One aspartate gives this site its character: it sits on a helix, it carries a negative charge, and greasy side chains lie all around it. A good binder has to satisfy the charge and the grease together. The protein is the ABM domain-containing protein from the bacterium Saccharibacter, and the binder is a nanobody, which reaches its target mainly through three loops, CDR1, CDR2 and CDR3. Every structure and every verdict on binding here is computed; none is measured.

The target's sequence: MTEAAGVTAIVTFPESRHDEGLSLFQRHLPMLRAYDGCRRFVVSHDIRARGVFTIHEEWVSEAHLDVHLKDKAITAIFAEIDALGGQITNIFTKEVHAS
The starting nanobody: QVQLQESGGGLVQAGGSLRLSCAASGRTYSVFAVGWFRKAPGKEREFVAAIKLIRGTIYYADSVKGRFAFSRDNAKNTVYLQMNSLKPEDTAVYYCVASIQLTPNYRDENIYNYWGQGTQVTVSS

This is the structural model for those sequences.
Amino acid sequence: MTEAAGVTAIVTFPESRHDEGLSLFQRHLPMLRAYDGCRRFVVSHDIRARGVFTIHEEWVSEAHLDVHLKDKAITAIFAEIDALGGQITNIFTKEVHAS
Amino acid sequence: QVQLQESGGGLVQAGGSLRLSCAASGRTYSVFAVGWFRKAPGKEREFVAAIKLIRGTIYYADSVKGRFAFSRDNAKNTVYLQMNSLKPEDTAVYYCVASIQLTPNYRDENIYNYWGQGTQVTVSS
């Protein structure tokens, strides 16, 4: 069954690493948004807490998300986040629709 | 969805050794940490060991450090817990666990999204 799939993540860096975290996302966003089946890939930062970022992703299907996550380029980005002391809380989601 | 299957439990005399295995299947590419918890009768669930997959860093509970050794075989999507110098207090059901969260909080059972069925380890005096 091919249903749209979502990811909501909070990425938290040490406060001193806010600008490095921002730069990391700015460098990678064009590539991240270019994956086949990526409908939405939005990174935002918390205006009241340095180092705190949210990511909201939407994908055509779980299969498209799976291909994205298996790519070594994505593993490399996770390693960059870890090297900056970043923490990631992931939630994999399905949209709730109105009746 | 990640499925975890433990094996290698059993009965052993104090001072002996056992090796636990945990085979992972499904969407394993989304996992940041794999570890072991244990539950003995009348006790709360207890952290034993975990590996942070990005760096390969391994963490142990103080009670098992120096006696237990964690390892993995990436080709088989399998992790191992070598348990040496076993004591009666190591008697428990051992659960393999996996997390989709990148965090330093590996000792907190609440970060682990997936749990195996458990394998019994019994250490007789």

Residue numbers simply count along each chain, with no antibody numbering scheme.

The aspartate is the target's Asp82. In the starting model, the binder's Lys52 and Arg55, both in CDR2, form salt bridges with it. Between them in the sequence, Ile54 lies against the target's Phe78, Ala79 and Asp82. From CDR1, Phe32 also meets Phe78, while Arg27 and Tyr29 work further along the helices, around the target's Asp66. CDR3 runs beside a target strand: Leu102 shares a backbone-to-backbone hydrogen bond with Ile88 there, and its side chain covers Ile88 and Asp82.

Each trial changes the working design, meaning the best one so far.

Trial 1 is a single swap in CDR1, Y29R. It is predicted to weaken binding, so the starting design stays. Tyr29 hydrogen-bonds to the target's Asp66 and rests on Asp66, Leu69 and Lys70. Arg29 keeps only Lys70, and the neighboring Arg27 loses its salt bridge with Asp66. Thr103 does gain a hydrogen bond to the target's Gln87. The likely problem is charge: arginine and Lys70 are both positive.

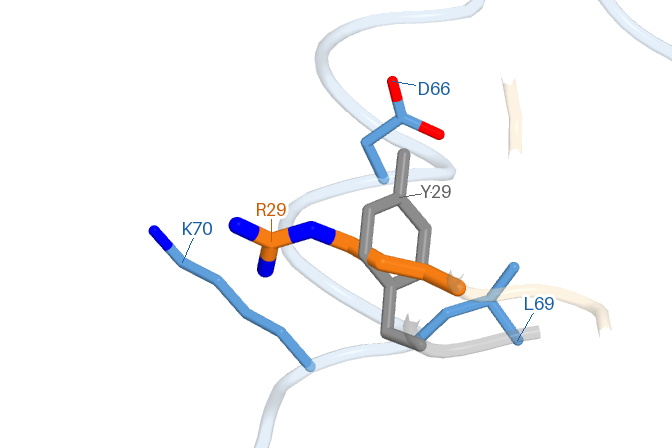
Y29R near the target's Asp66, Leu69 and Lys70, with the old side chain gray, the new one orange and target residues blue. The close-ups each come from a single predicted structure, whose polar contacts are dashed; the text goes by what most predictions agree on, which may be fewer bonds.

Trial 2 moves to CDR3 with P104F. This swap is predicted to strengthen binding, and it becomes part of the working design. Pro104 touches the target's Gln87; Phe104 covers Gln87 and Gly85 as well. Thr103, next door, now hydrogen-bonds to Gln87. A plausible reason is size, since phenylalanine offers more surface than proline.

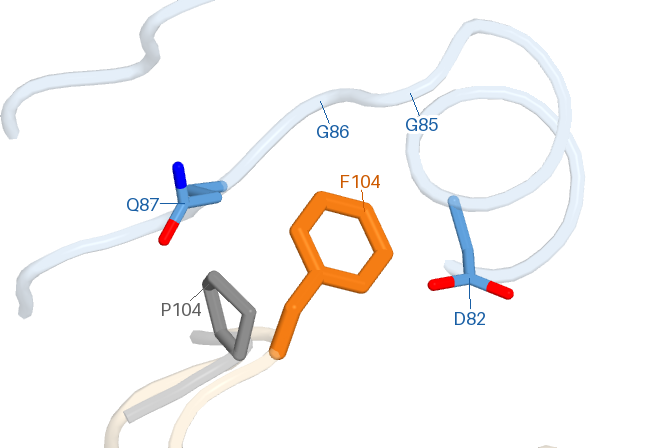
P104F beside the target's Gly85 and Gln87, with Asp82 and Gly86 also drawn.

Trial 3 pairs R55E in CDR2 with T103I in CDR3. Together they are predicted to weaken binding by a wide margin, and neither is kept. Arg55 has been holding its salt bridge with the target's Asp82, and Thr103 its hydrogen bond to Gln87. The model finds no dependable placement for the new pair, so there are no new contacts to read. Glutamate would bring a negative charge toward a negative Asp82, which probably hurts, though T103I could share the blame.

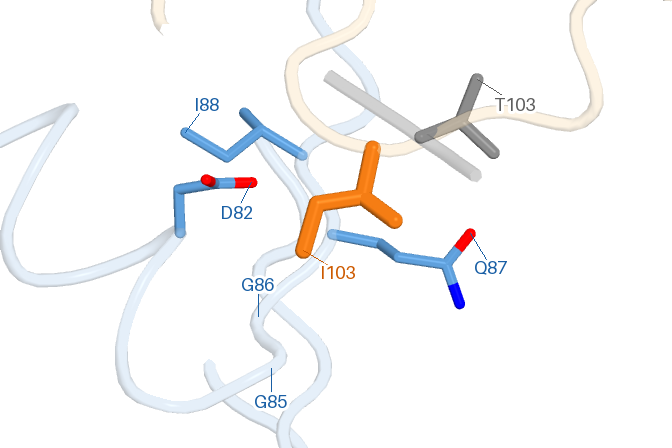
T103I, laid onto the earlier design's pose, near the target's Gln87 and Ile88, with Asp82, Gly85 and Gly86.

Trial 4 makes two swaps in CDR1, S30I and A33G. The pair is predicted to strengthen binding, and both swaps carry forward. Ser30 only grazes the target's Phe92, whereas Ile30 settles firmly against it. Position 33 has no steady contact with the target before or after. Arg27 no longer packs against Asp66 but keeps its salt bridge there. Greasy isoleucine suits Phe92 better than polar serine does, a likely source of the gain, although nothing here separates it from A33G.

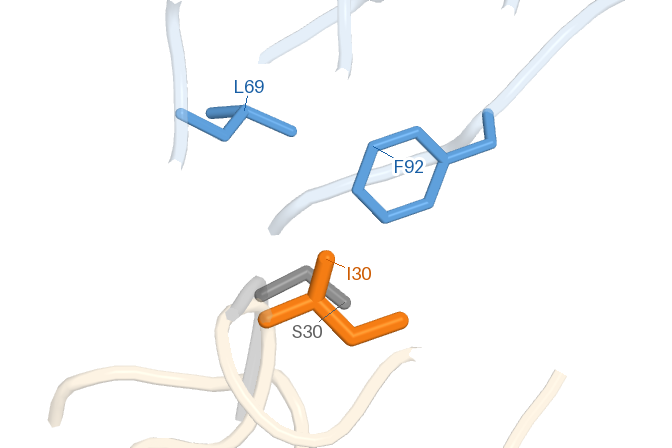
S30I near the target's Leu69 and Phe92.

Trial 5 combines R27Y in CDR1 with L102D in CDR3. Binding is predicted to weaken greatly, and the working design stands. One swap removes the positive partner of the target's Asp66; the other replaces the leucine that covers Asp82 and Ile88. Again the model offers no trustworthy pose. An aspartate at 102 would put a negative charge close to Asp82 and a polar group against Ile88, a reasonable suspect, but the two swaps cannot be told apart.

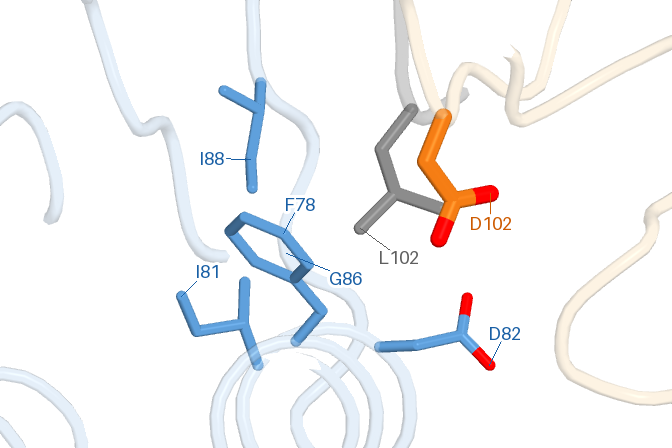
L102D, laid onto the earlier design's pose, near the target's Asp82 and Ile88, with Phe78, Ile81 and Gly86.

Trial 6 returns to positions 55 and 103, now with R55N and T103Q. Predicted binding stays about the same, so the working design is not replaced. That is striking, because Arg55 gives up its salt bridge and Asn55 merely grazes the target's Asp82. Gln103, likewise, trades a hydrogen bond to Gln87 for light touches on Gln87 and Ile88. Perhaps Lys52, still paired with Asp82, supplies enough positive charge by itself.

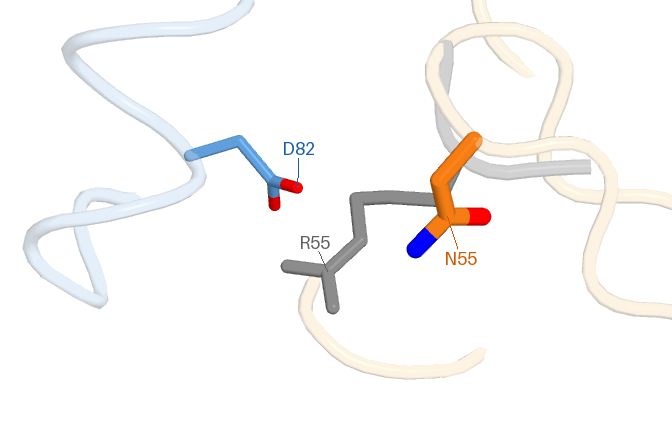
R55N beside the target's Asp82.

Trial 7 tries I30V and F32M, both in CDR1. The pair is predicted to weaken binding and is dropped. Yet the contact list hardly moves: residue 30 still lies on the target's Phe92, and residue 32 still lies on Phe78. Both new side chains are greasy, so polarity is not the issue. The listed contacts do not explain the loss.

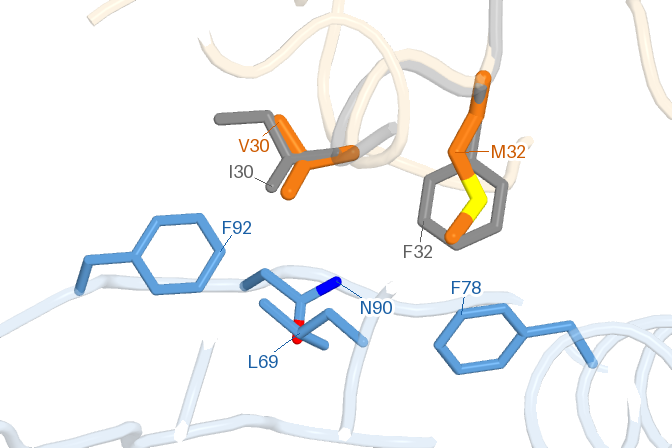
I30V and F32M near the target's Phe78 and Phe92, with Leu69 and Asn90.

Trial 8 is one swap in CDR2, I54K. On its own it is predicted to weaken binding severely, and the isoleucine stays. Ile54 spreads over the target's Phe78, Ala79 and Asp82. Lys54 leaves all three and just grazes Thr75. The cause is probably the charged end of lysine, which is poorly suited to a greasy patch, even with Asp82 nearby.

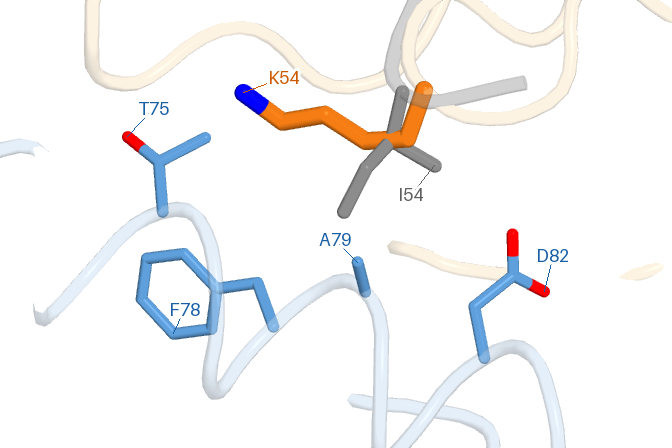
I54K near the target's Thr75, Phe78, Ala79 and Asp82.

Trial 9 asks about the same position more gently, joining I54V to F104N in CDR3. The predicted binding is about level with the working design, which therefore remains. Val54 keeps Asp82 but loses Phe78 and Ala79, and Asn104 has only a faint touch on the target's Gln87. Meanwhile Lys52 packs against Asp82, and Arg55 reaches Ala83. These new contacts may offset the lost ones.

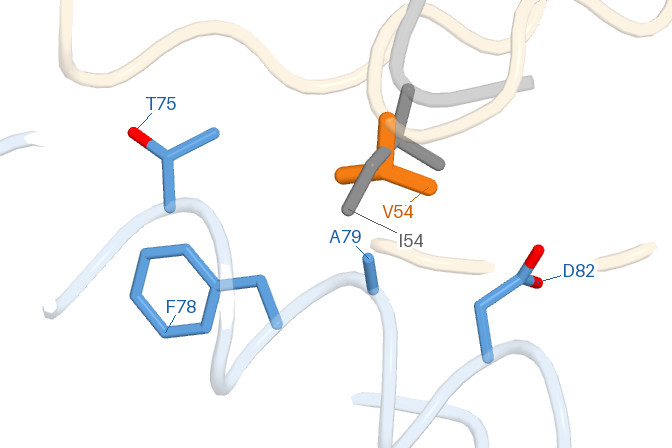
I54V near the target's Thr75, Phe78, Ala79 and Asp82.

Trial 10 sets Y29G in CDR1 alongside T103P in CDR3. The result is predicted to weaken binding by a large amount, and the working design holds. Gly29 has no side chain to replace the tyrosine, so the hydrogen bond to the target's Asp66 goes and only slight touches on Leu69 and Lys70 remain. Arg27 loses its salt bridge with Asp66 too. Pro103 makes no steady contact, where Thr103 had bonded to Gln87. Ile30 gains Leu69, seemingly too little to compensate. Which swap costs more is unclear.

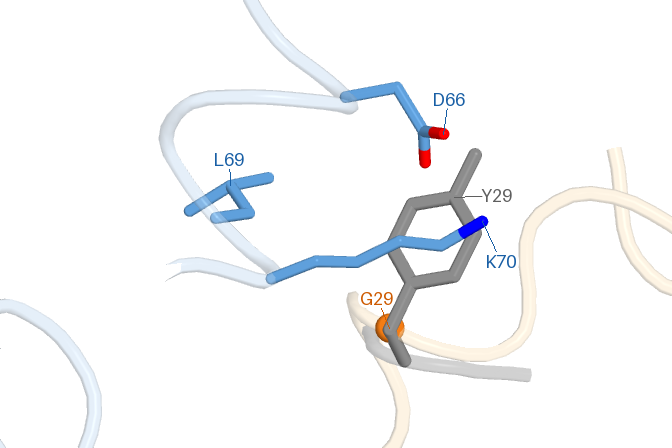
Y29G near the target's Asp66, Leu69 and Lys70.

Trial 11 brings in two large aromatics, I54Y in CDR2 and Q101W in CDR3. Far weaker binding is predicted, and neither swap survives. Tyr54 holds on to the target's Phe78 and adds Thr75, but loses Ala79 and Asp82. Trp101 keeps what Gln101 had: packing on Thr89 and a side-chain hydrogen bond to the backbone of Asn90. Arg55 even gains a hydrogen bond to the backbone of Asp82. Since the contacts at 101 persist, the bulkier residue at 54 may be the trouble, but that remains a guess.

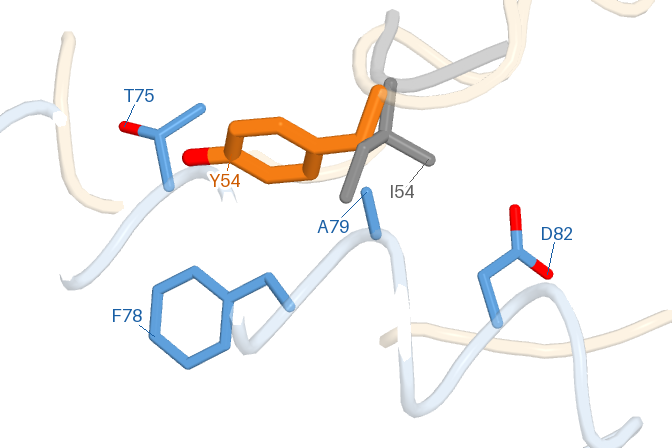
I54Y near the target's Thr75, Phe78, Ala79 and Asp82.

Trial 12 is the subtlest swap of all, L102I in CDR3, made alone. It is predicted to weaken binding heavily, so Leu102 stays. The backbone hydrogen bond with the target's Ile88 survives, and so does the packing on Ile88. What changes is that the side chain leaves Asp82 for Phe78, while Arg55 picks up a hydrogen bond to the backbone of Asp82. Leucine and isoleucine have the same atoms and similar greasiness, so the shape of the side chain is the likely difference.

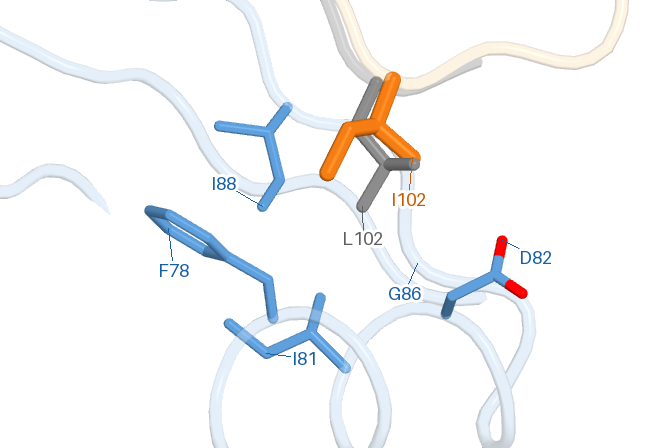
L102I near the target's Phe78, Asp82 and Ile88, with Ile81 and Gly86.

Trial 13 trims two greasy residues at once, with F32L in CDR1 and L102G in CDR3. Predicted binding drops steeply, and the working design is unchanged. Phe32 had covered the target's Phe78, and Leu102 had covered Asp82 and Ile88. No reliable pose emerges for the variant. Glycine removes the whole side chain at 102, which probably matters, but the share owed to F32L is unknown.

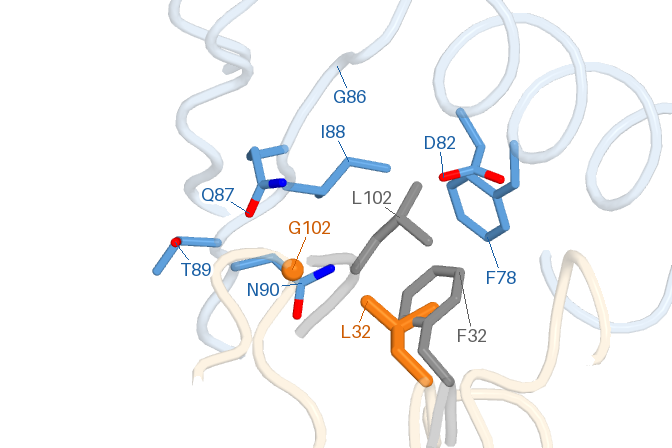
F32L and L102G near the target's Phe78, Asp82 and Ile88, with Gly86, Gln87, Thr89 and Asn90.

Trial 14 puts I54N in CDR2 together with L102I in CDR3. Binding is again predicted to be much weaker, and both are set aside. The model cannot place this variant with confidence, so its contacts stay unknown. L102I already does great damage alone, enough to account for the verdict. Whatever polar Asn54 adds against the target's Phe78 and Ala79 stays hidden.

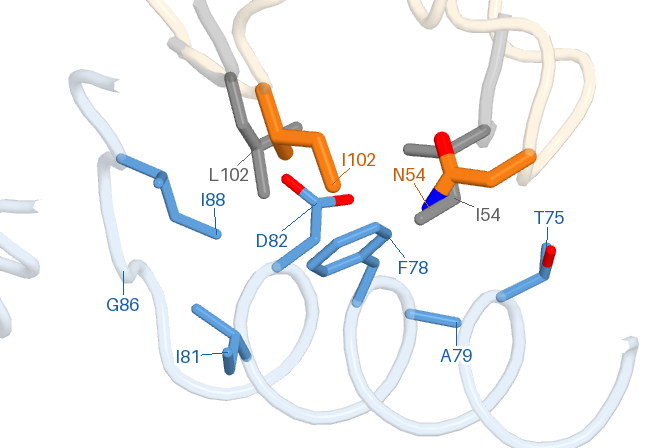
I54N and L102I near the target's Phe78, Ala79, Asp82 and Ile88, with Thr75, Ile81 and Gly86.

Trial 15 changes two CDR3 residues, L102F and F104M. The prediction is a large loss of binding, and the working design carries on. On paper little is missing. Phe102 keeps the target's Asp82 and Ile88, along with the backbone hydrogen bond to Ile88. Met104 keeps Gln87 and adds a hydrogen bond from its own backbone. Only Ile100's packing on Asn90 disappears. A loss this large is not explained by those contacts.

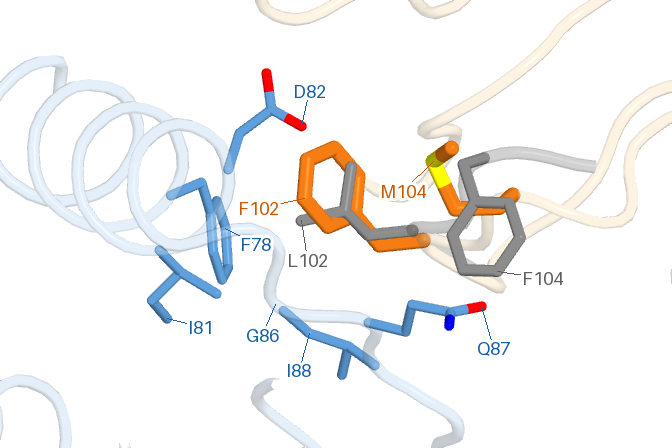
L102F and F104M near the target's Asp82, Gln87 and Ile88, with Phe78, Ile81 and Gly86.

Trial 16 takes I30V again, this time with T103D in CDR3. It is predicted to weaken binding strongly, and neither swap is adopted. Val30 still rests on the target's Phe92, and Asp103 still hydrogen-bonds to Gln87. The new negative charge is the most obvious novelty, but the contacts show no clash of charges, so the cause stays open.

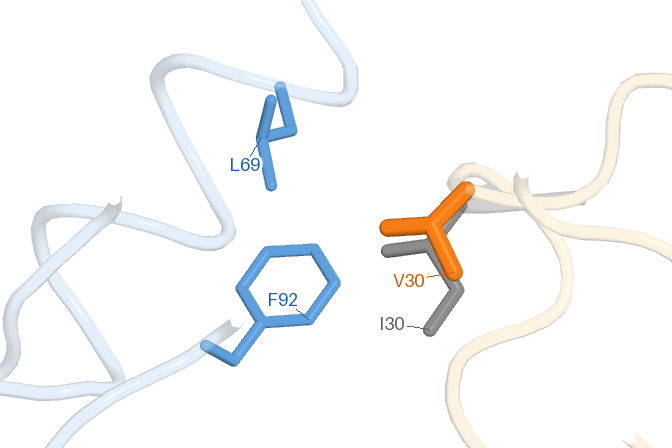
I30V near the target's Leu69 and Phe92.

Trial 17 reshapes CDR1 with I30L and F32W. A large weakening of binding is predicted, and the working design keeps Ile30 and Phe32. Leu30 stays on the target's Phe92 and Trp32 on Phe78, while Ile100 in CDR3 loses its packing on Asn90. Tryptophan's extra bulk may disturb the fit, but the contacts give no proof.

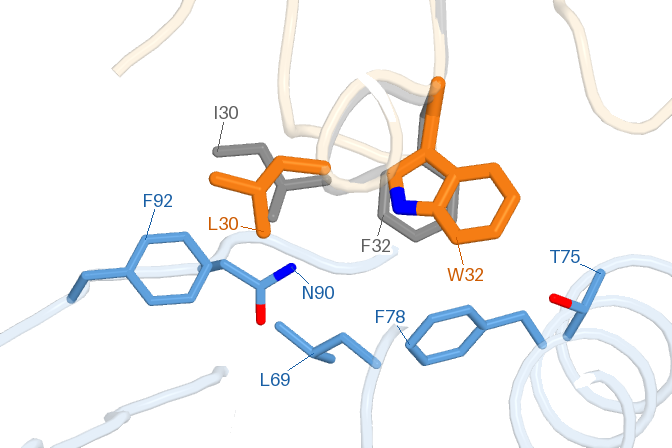
I30L and F32W near the target's Phe78 and Phe92, with Leu69, Thr75 and Asn90.

Trial 18 pairs L102R with F104N, both in CDR3. Much weaker binding is predicted, and the pair is rejected. No firm pose is available. Asn104 was part of a pair that came out level in trial 9, so Arg102 is the stronger suspect: a charged chain replaces the greasy one that covers the target's Ile88.

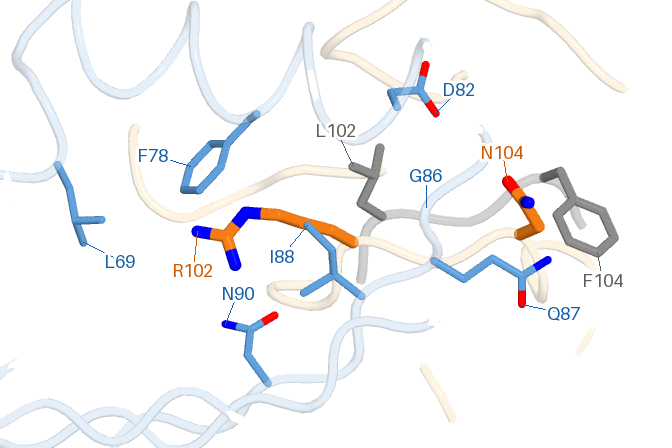
L102R and F104N near the target's Asp82, Gln87 and Ile88, with Leu69, Phe78, Gly86 and Asn90.

Trial 19 stays in CDR3 with Q101F and F104R. The pair is predicted to strengthen binding, and both swaps enter the working design. Phe101 gives up glutamine's hydrogen bond to the backbone of the target's Asn90, but it packs on Asn90 as well as Thr89. Arg104 stays against Gln87 and adds a hydrogen bond through its backbone. Ile100 loses its packing on Asn90, so that loss alone need not be harmful. The broad ring at 101 may help by covering more surface, though the credit cannot be divided.

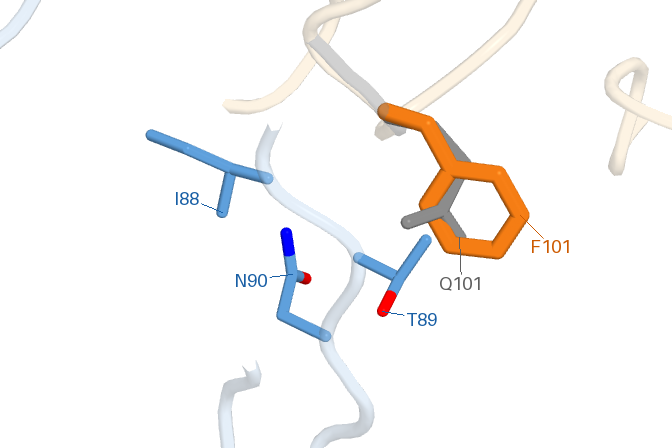
Q101F near the target's Ile88, Thr89 and Asn90.

That working design is the overall best, predicted to bind far more strongly than the start. It differs by S30I, A33G, Q101F and P104R.

The final sequence: QVQLQESGGGLVQAGGSLRLSCAASGRTYIVFGVGWFRKAPGKEREFVAAIKLIRGTIYYADSVKGRFAFSRDNAKNTVYLQMNSLKPEDTAVYYCVASIFLTRNYRDENIYNYWGQGTQVTVSS

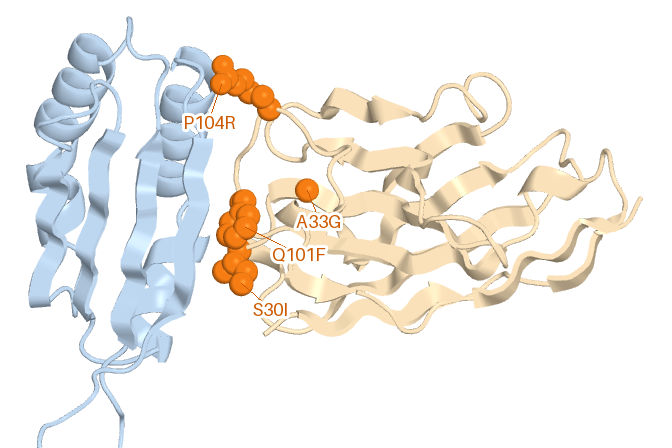
The whole final complex, with the target pale blue, the binder pale orange, and side chains that differ from the start shown as orange spheres.

So what does this target want from a binder? The predictions favor leucine at 102 above all, lying over the target's Asp82 and Ile88. Every replacement there comes with a large predicted loss, and isoleucine does so alone. Position 54 wants a compact, greasy side chain against Phe78 and Ala79. Lysine fails there by itself, valine seems tolerable, and tyrosine and asparagine appear only in losing pairs.

Around Asp82, positive charge makes sense. Lys52 is never varied, and Arg55 looks replaceable by neutral asparagine but perhaps not by negative glutamate. At 29, tyrosine serves Asp66, Leu69 and Lys70 together; arginine is worse alone, and glycine sits in a losing pair. Arg27 offers Asp66 a matching charge, though its one replacement is never tested alone.

Isoleucine at 30 and phenylalanine at 32 are the favored greasy contacts for Phe92 and Phe78, with the caution that their alternatives are tried only in pairs. Phenylalanine at 101 suits Thr89 and Asn90 in the best design. Position 104 is more forgiving: phenylalanine improves on proline, and arginine works alongside Phe101. Thr103 is worth keeping for its hydrogen bond to Gln87, though glutamine may do.

The things to avoid are positive charge beside Lys70, charge at 54, and any casual change at 102. A contact that survives a swap is no guarantee either, since several variants keep nearly all of theirs and are still predicted to bind much less well.